User: The target is an ABM domain-containing protein from Pseudomonadota: MTLKLIAEDFIQPEHLNAVLPLYQELVEKTRSESGCIAYDLYHDHKQKGHFVFIEEWMSREALDLHVQSEHFQRLVPLIDQYQIQAGRFTHLHRFEVLLSNKE

The starting binder is a nanobody: QLQLVESGGGLVQAGGSLRLSCTASGSTYMMGWFRQGPGKEREFVAYINTKNGTAYYADSVKGRFTISRDNAKNTLYLQMNSLKSEDTAVYYCAARDFDNYRFTVWGKGTRVTVSS

A model of the two together, with the target as the first chain:
């Protein structure tokens, strides 16, 4: 059963130039992981420095390997130094589909 | 809610050593240390994977600082050796927790002053 996640970061707007290359490498290397189904980064049009990851992983074990990976362990602390506040994430697999545009 | 309590800061002469501690109130998958010197931005110091013990260090502290963890006590340590005046900062413990759907949590900080 796949895991779906939303993860949010809140980056100091004055440091976007420093953080964006870190995000770029994180996304690129994460998408190369065999257990990664989707890993997309969005920037909030209304709130400079608010970033949202929408992620899908093949399993909990795939997510565990991701958080243990060299790129995660190296890049995430470097990004964290620019956070305004604690980030957050939500495990979407806790929620059942109520309404969908398919069957 | 995950809480982090730091201790072990103080005044120390250059070339000296100091050990910082951070006790976490719950499960973590990563813990680490950041610091903010006078008039400087916060910078990464060290992180440890709490599952397998793999550690990562900023270049400025490699060879001088050692991060470690006592799993039984849920306590993170930073052993700081060969301290320099540029190591003067407030040191913050940080942790990430997947199991409670929590964010990166920051401690209140502990001050380290390195005198010449």

How does it sit on the target?

Advisor: Mostly against helices. Binder M30, F34, F44 and Y47 gather around target P77, while binder R96 and D99 form salt bridges with target D80 and R60, respectively. Numbering is sequential along each chain, not an antibody scheme. Every structure and outcome here is a prediction, with no binding measurements behind it.

User: What comes of changing the binder's F to V at position 98 and D to L at position 99?

Advisor: F98 rests against target L63, V67 and F89, and D99 pairs with target R60. Predicted affinity is essentially unchanged, so the starting design remains the parent sequence, the best so far. Both new side chains only graze the target, but binder N49 gains hydrogen bonds to target Q68 and Q73, which may compensate.

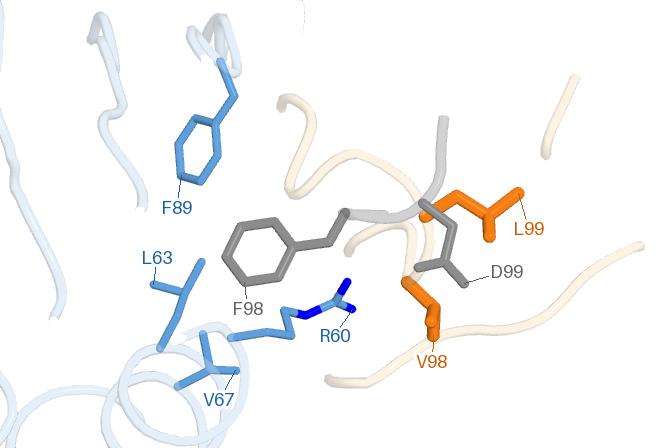
F to V at position 98 and D to L at position 99, with old side chains gray, new ones orange, and target R60, L63, V67 and F89 blue. Here and below, any dashes link polar atoms that lie close in one sampled model; the discussion ignores those that don't recur across predictions.

User: And K to R at position 51?

Advisor: K51 only brushes target Q68. The variant performs about the same in silico and is not kept. Arginine brushes Q68 too, so the same charge in a marginal contact probably changes little.

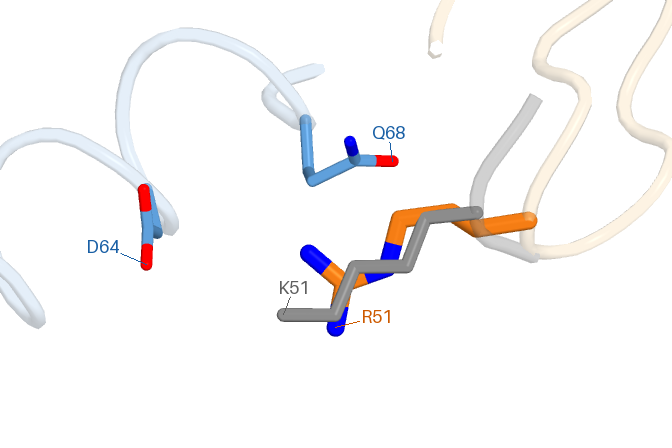
K to R at position 51, with target D64 and Q68.

User: What about Y to K at position 56 with R to I at position 102?

Advisor: Y56 lies against target Q73, and R102 scarcely reaches target F89. Predicted affinity decreases sharply. No reliable binding arrangement emerges, and neither replacement can be blamed individually.

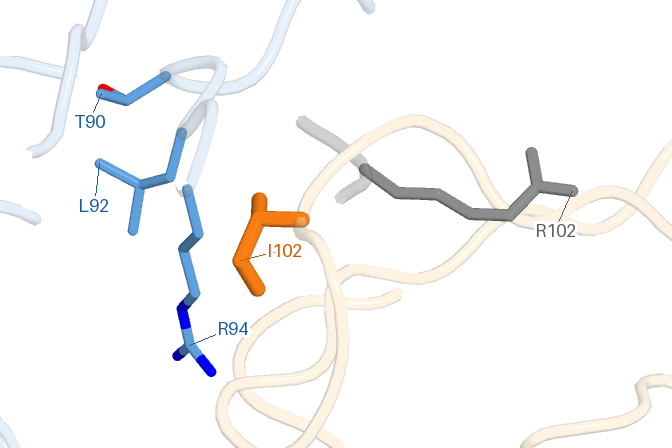
R to I at position 102, with target T90, L92 and R94.

User: How does F to W at position 103 fare?

Advisor: F103 sits against target A86 and G87. The variant is predicted to bind more weakly. Its placement is uncertain, but the larger ring may not fit so near the target's backbone.

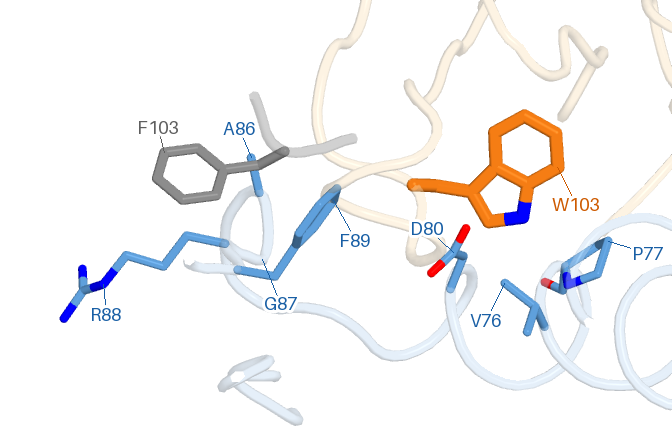
F to W at position 103, laid onto the parent sequence's pose, with target A86, G87, R88 and F89.

User: And F to N at position 98?

Advisor: This removes the ring touching target L63, V67 and F89, and is expected to reduce affinity. The complex cannot be modelled with confidence; a polar amide may suit that hydrophobic patch poorly.

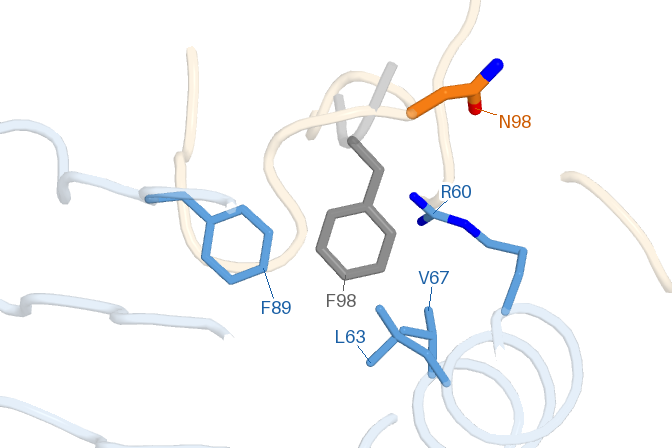
F to N at position 98, with target R60, L63, V67 and F89.

User: What if a trial pairs Y to G at position 47 with D to W at position 99?

Advisor: Y47 leans on target P77, and D99 bridges to target R60. The pair underperforms in silico, leaving no dependable structure. Either the lost ring or the added bulk could be responsible.

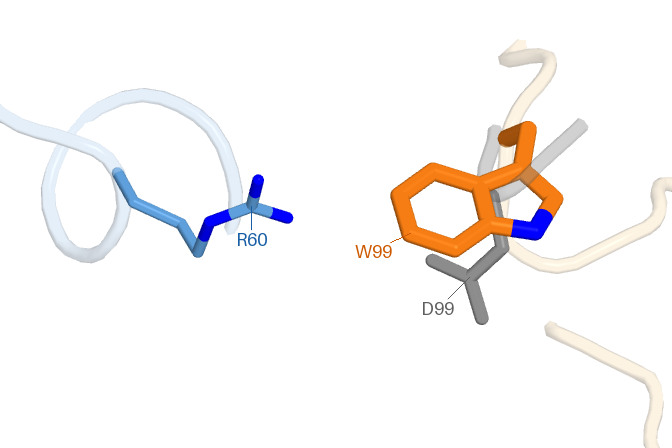
D to W at position 99, with target R60.

User: What does F to P at position 98 do?

Advisor: F98 again gives up target L63, V67 and F89. Predicted affinity holds roughly level, and the parent sequence stays. Proline makes no lasting contact, but the binder shifts, bringing its N100 onto target F89 and its Y101 onto target L63. These neighbours seem to cover for the ring.

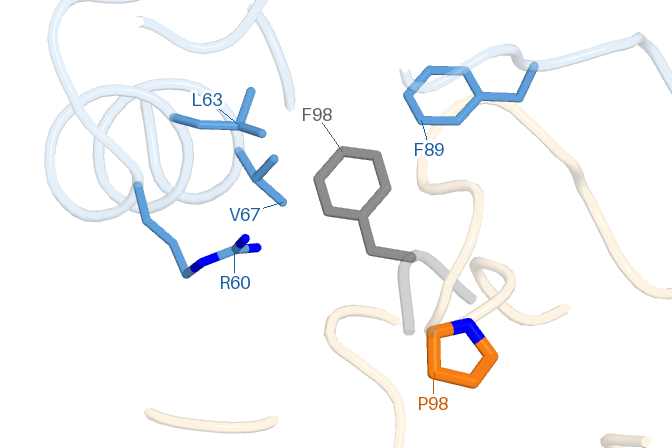
F to P at position 98, with target R60, L63, V67 and F89.

User: And Y to F at position 47?

Advisor: Y47 contacts target P77. Predicted affinity increases, and this becomes the parent sequence. Phenylalanine keeps that contact while the binder resettles: its N49 hydrogen-bonds to target Q68, and its F103 takes over target F89 from F98. Losing the hydroxyl may allow a better fit, although binder E41 now approaches the like-charged target E14.

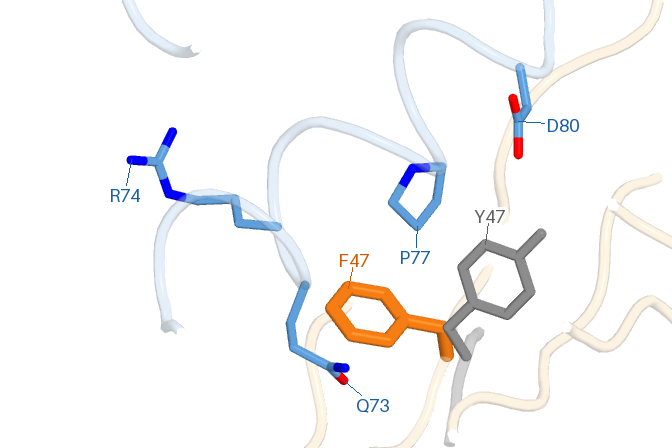
Y to F at position 47, with target Q73, R74, P77 and D80.

User: What about Y to W at position 29?

Advisor: Y29 nestles against target V67 and F72. The replacement is predicted to impair binding severely. The new contacts are unclear, but tryptophan may be too large for this spot.

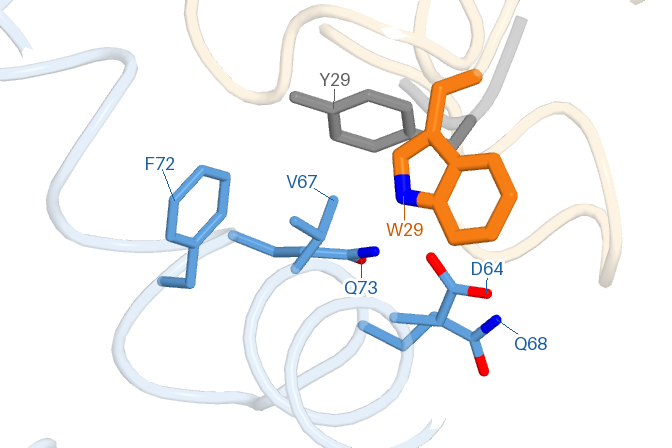
Y to W at position 29, with target V67, Q68, F72 and Q73.

User: And D to W at position 99 alone?

Advisor: In this parent sequence, D99 has no persistent target contact. The variant is predicted to bind far more weakly and has no settled placement. Lost contacts do not explain this; the bulky ring might disturb the binder's loop.

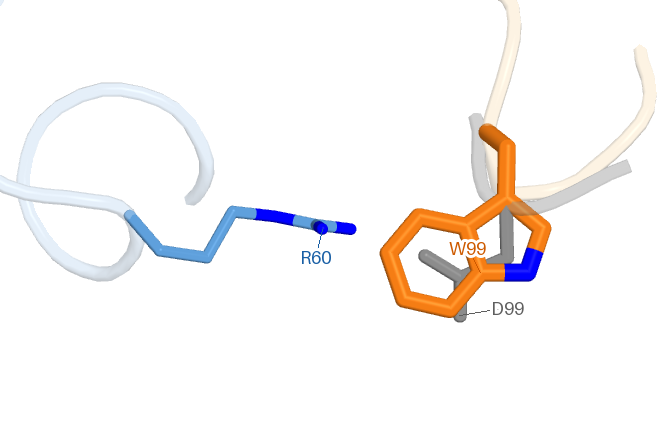
D to W at position 99, with target R60.

User: How about M to Q at position 30 with F to H at position 98?

Advisor: M30 touches target F72, Q73 and P77, while F98 now just skims target R60. The pair is expected to reduce affinity greatly. Without a trustworthy structure, this trial alone cannot show why.

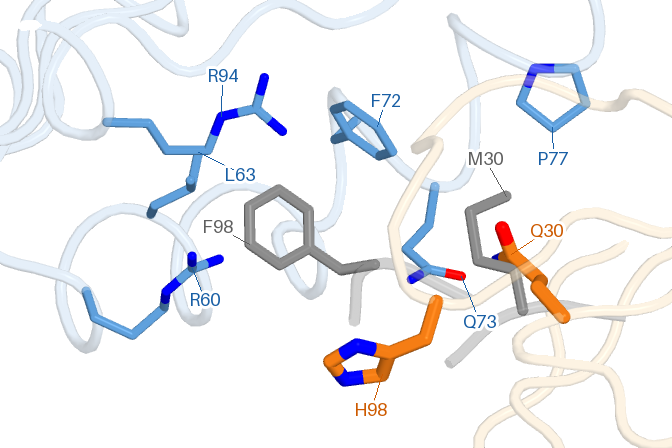
M to Q at position 30 and F to H at position 98, with target R60, L63, F72, Q73 and P77.

User: And M to T at position 30?

Advisor: M30 spans target F72, Q73 and P77. The variant underperforms badly in silico. Its geometry is unresolved, but short, branched threonine plausibly lacks the reach.

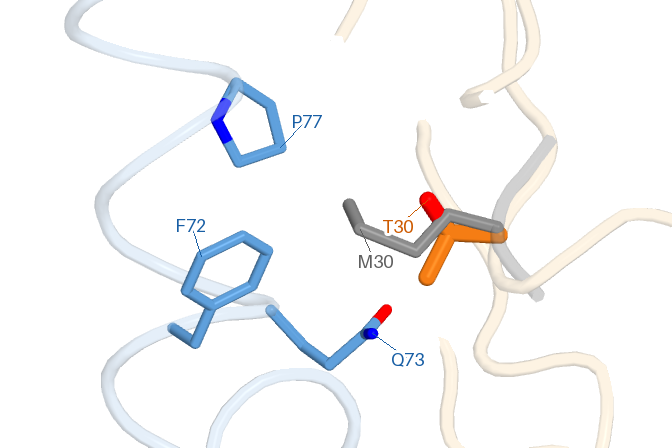
M to T at position 30, with target F72, Q73 and P77.

User: What does M to Q at position 30 do alone?

Advisor: The same methionine contacts are at stake. This variant is predicted to bind more tightly and becomes the parent sequence. Q30 lies against target Q73 and P77 and hydrogen-bonds to Q73's side chain and backbone, so it probably preserves methionine's reach while adding polar partners. This also implicates histidine at position 98 in the earlier pair's decline.

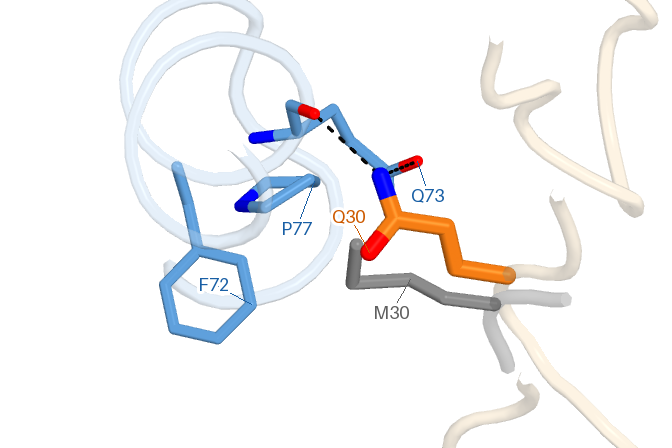
M to Q at position 30, with target F72, Q73 and P77.

User: And F to Y at position 98?

Advisor: F98 now rests on target D64 and V67. Predicted affinity decreases. Tyrosine finds no stable contact, binder Y101 loses target L5 and E55, and binder F103 loses target E8, suggesting that the loop is displaced in this context.

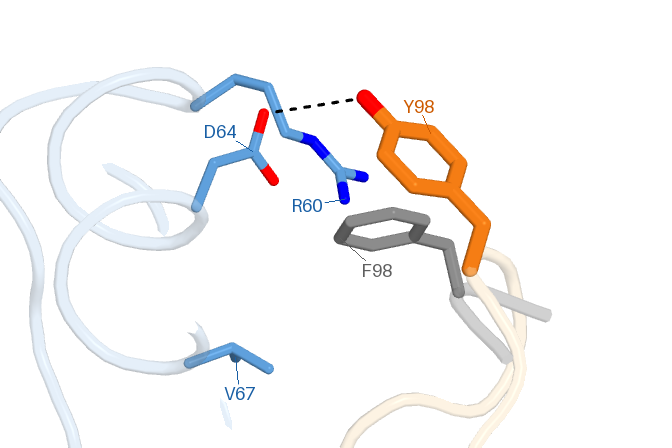
F to Y at position 98, with target R60, D64 and V67.

User: What about Y to F at position 29?

Advisor: Y29 contacts target V67 and F72. Predicted binding is about the same, so tyrosine stays. Phenylalanine touches both residues too, suggesting that the ring matters more than the hydroxyl.

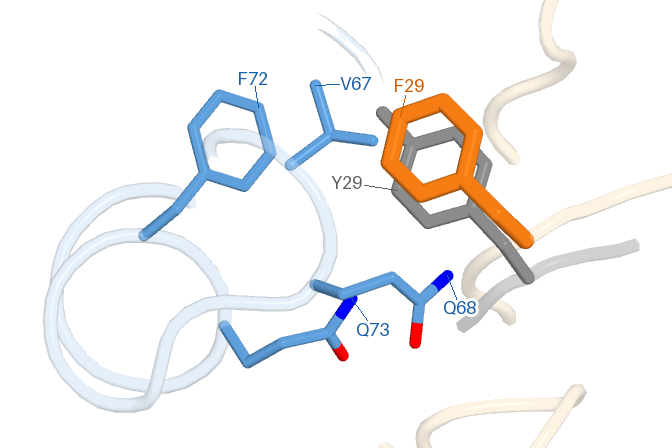
Y to F at position 29, with target V67, Q68, F72 and Q73.

User: And Y to F at position 56 with F to Y at position 98?

Advisor: Y56 lies along target Q73 and R74, and F98 along target D64 and V67. The pair is expected to enhance affinity and is kept. Both rings retain their partners, and Y98 adds a hydrogen bond to target Q68. Since Y98 alone underperforms in silico, F56 makes the difference here, perhaps by letting the binder settle so that this bond can form. F56 is not tried alone.

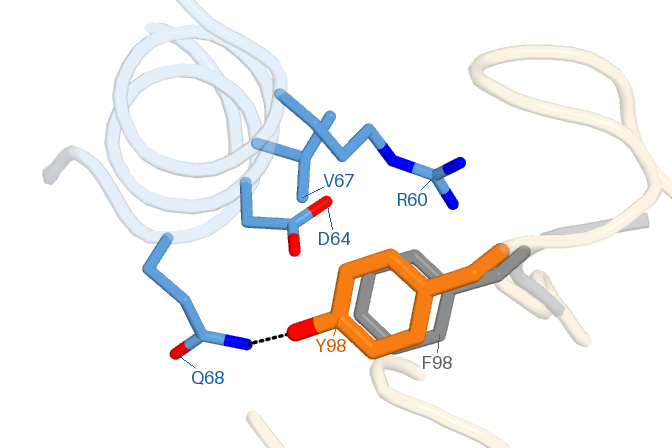
F to Y at position 98, with target R60, D64, V67 and Q68.

User: Which design is best overall?

Advisor: The one carrying Q30, F47, F56 and Y98, which has a confidently modelled interface and is predicted to bind far more tightly than the start: QLQLVESGGGLVQAGGSLRLSCTASGSTYQMGWFRQGPGKEREFVAFINTKNGTAFYADSVKGRFTISRDNAKNTLYLQMNSLKSEDTAVYYCAARDYDNYRFTVWGKGTRVTVSS

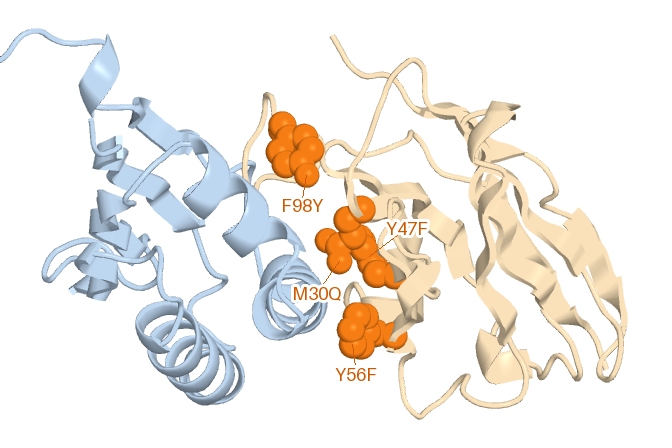
The whole final complex, with the target pale blue, the binder pale orange and side chains that differ from the start as orange spheres.

User: What does this target want from a binder?

Advisor: The predictions favor aromatic rings against its helices: binder F34, F44 and F47 around target P77, F56 on target Q73 and R74, and tyrosine or phenylalanine at position 29 on target V67 and F72. Binder Y101 and F103 extend that cover to the target's strands, including F89.

They also favor polar side chains that reach a partner: glutamine at binder position 30 for target Q73, and N49 and Y98 for target Q68, with Y98 favored only alongside F56. Binder R96 and R102 supply salt bridges to target D80 and D9.

In the binder, they disfavor tryptophan at positions 29, 99 and 103, threonine at 30, asparagine or histidine at 98, and lysine at 56 combined with isoleucine at 102. Overall they favor replacements that roughly preserve size while adjusting hydrogen bonding, judged in combination as well as singly.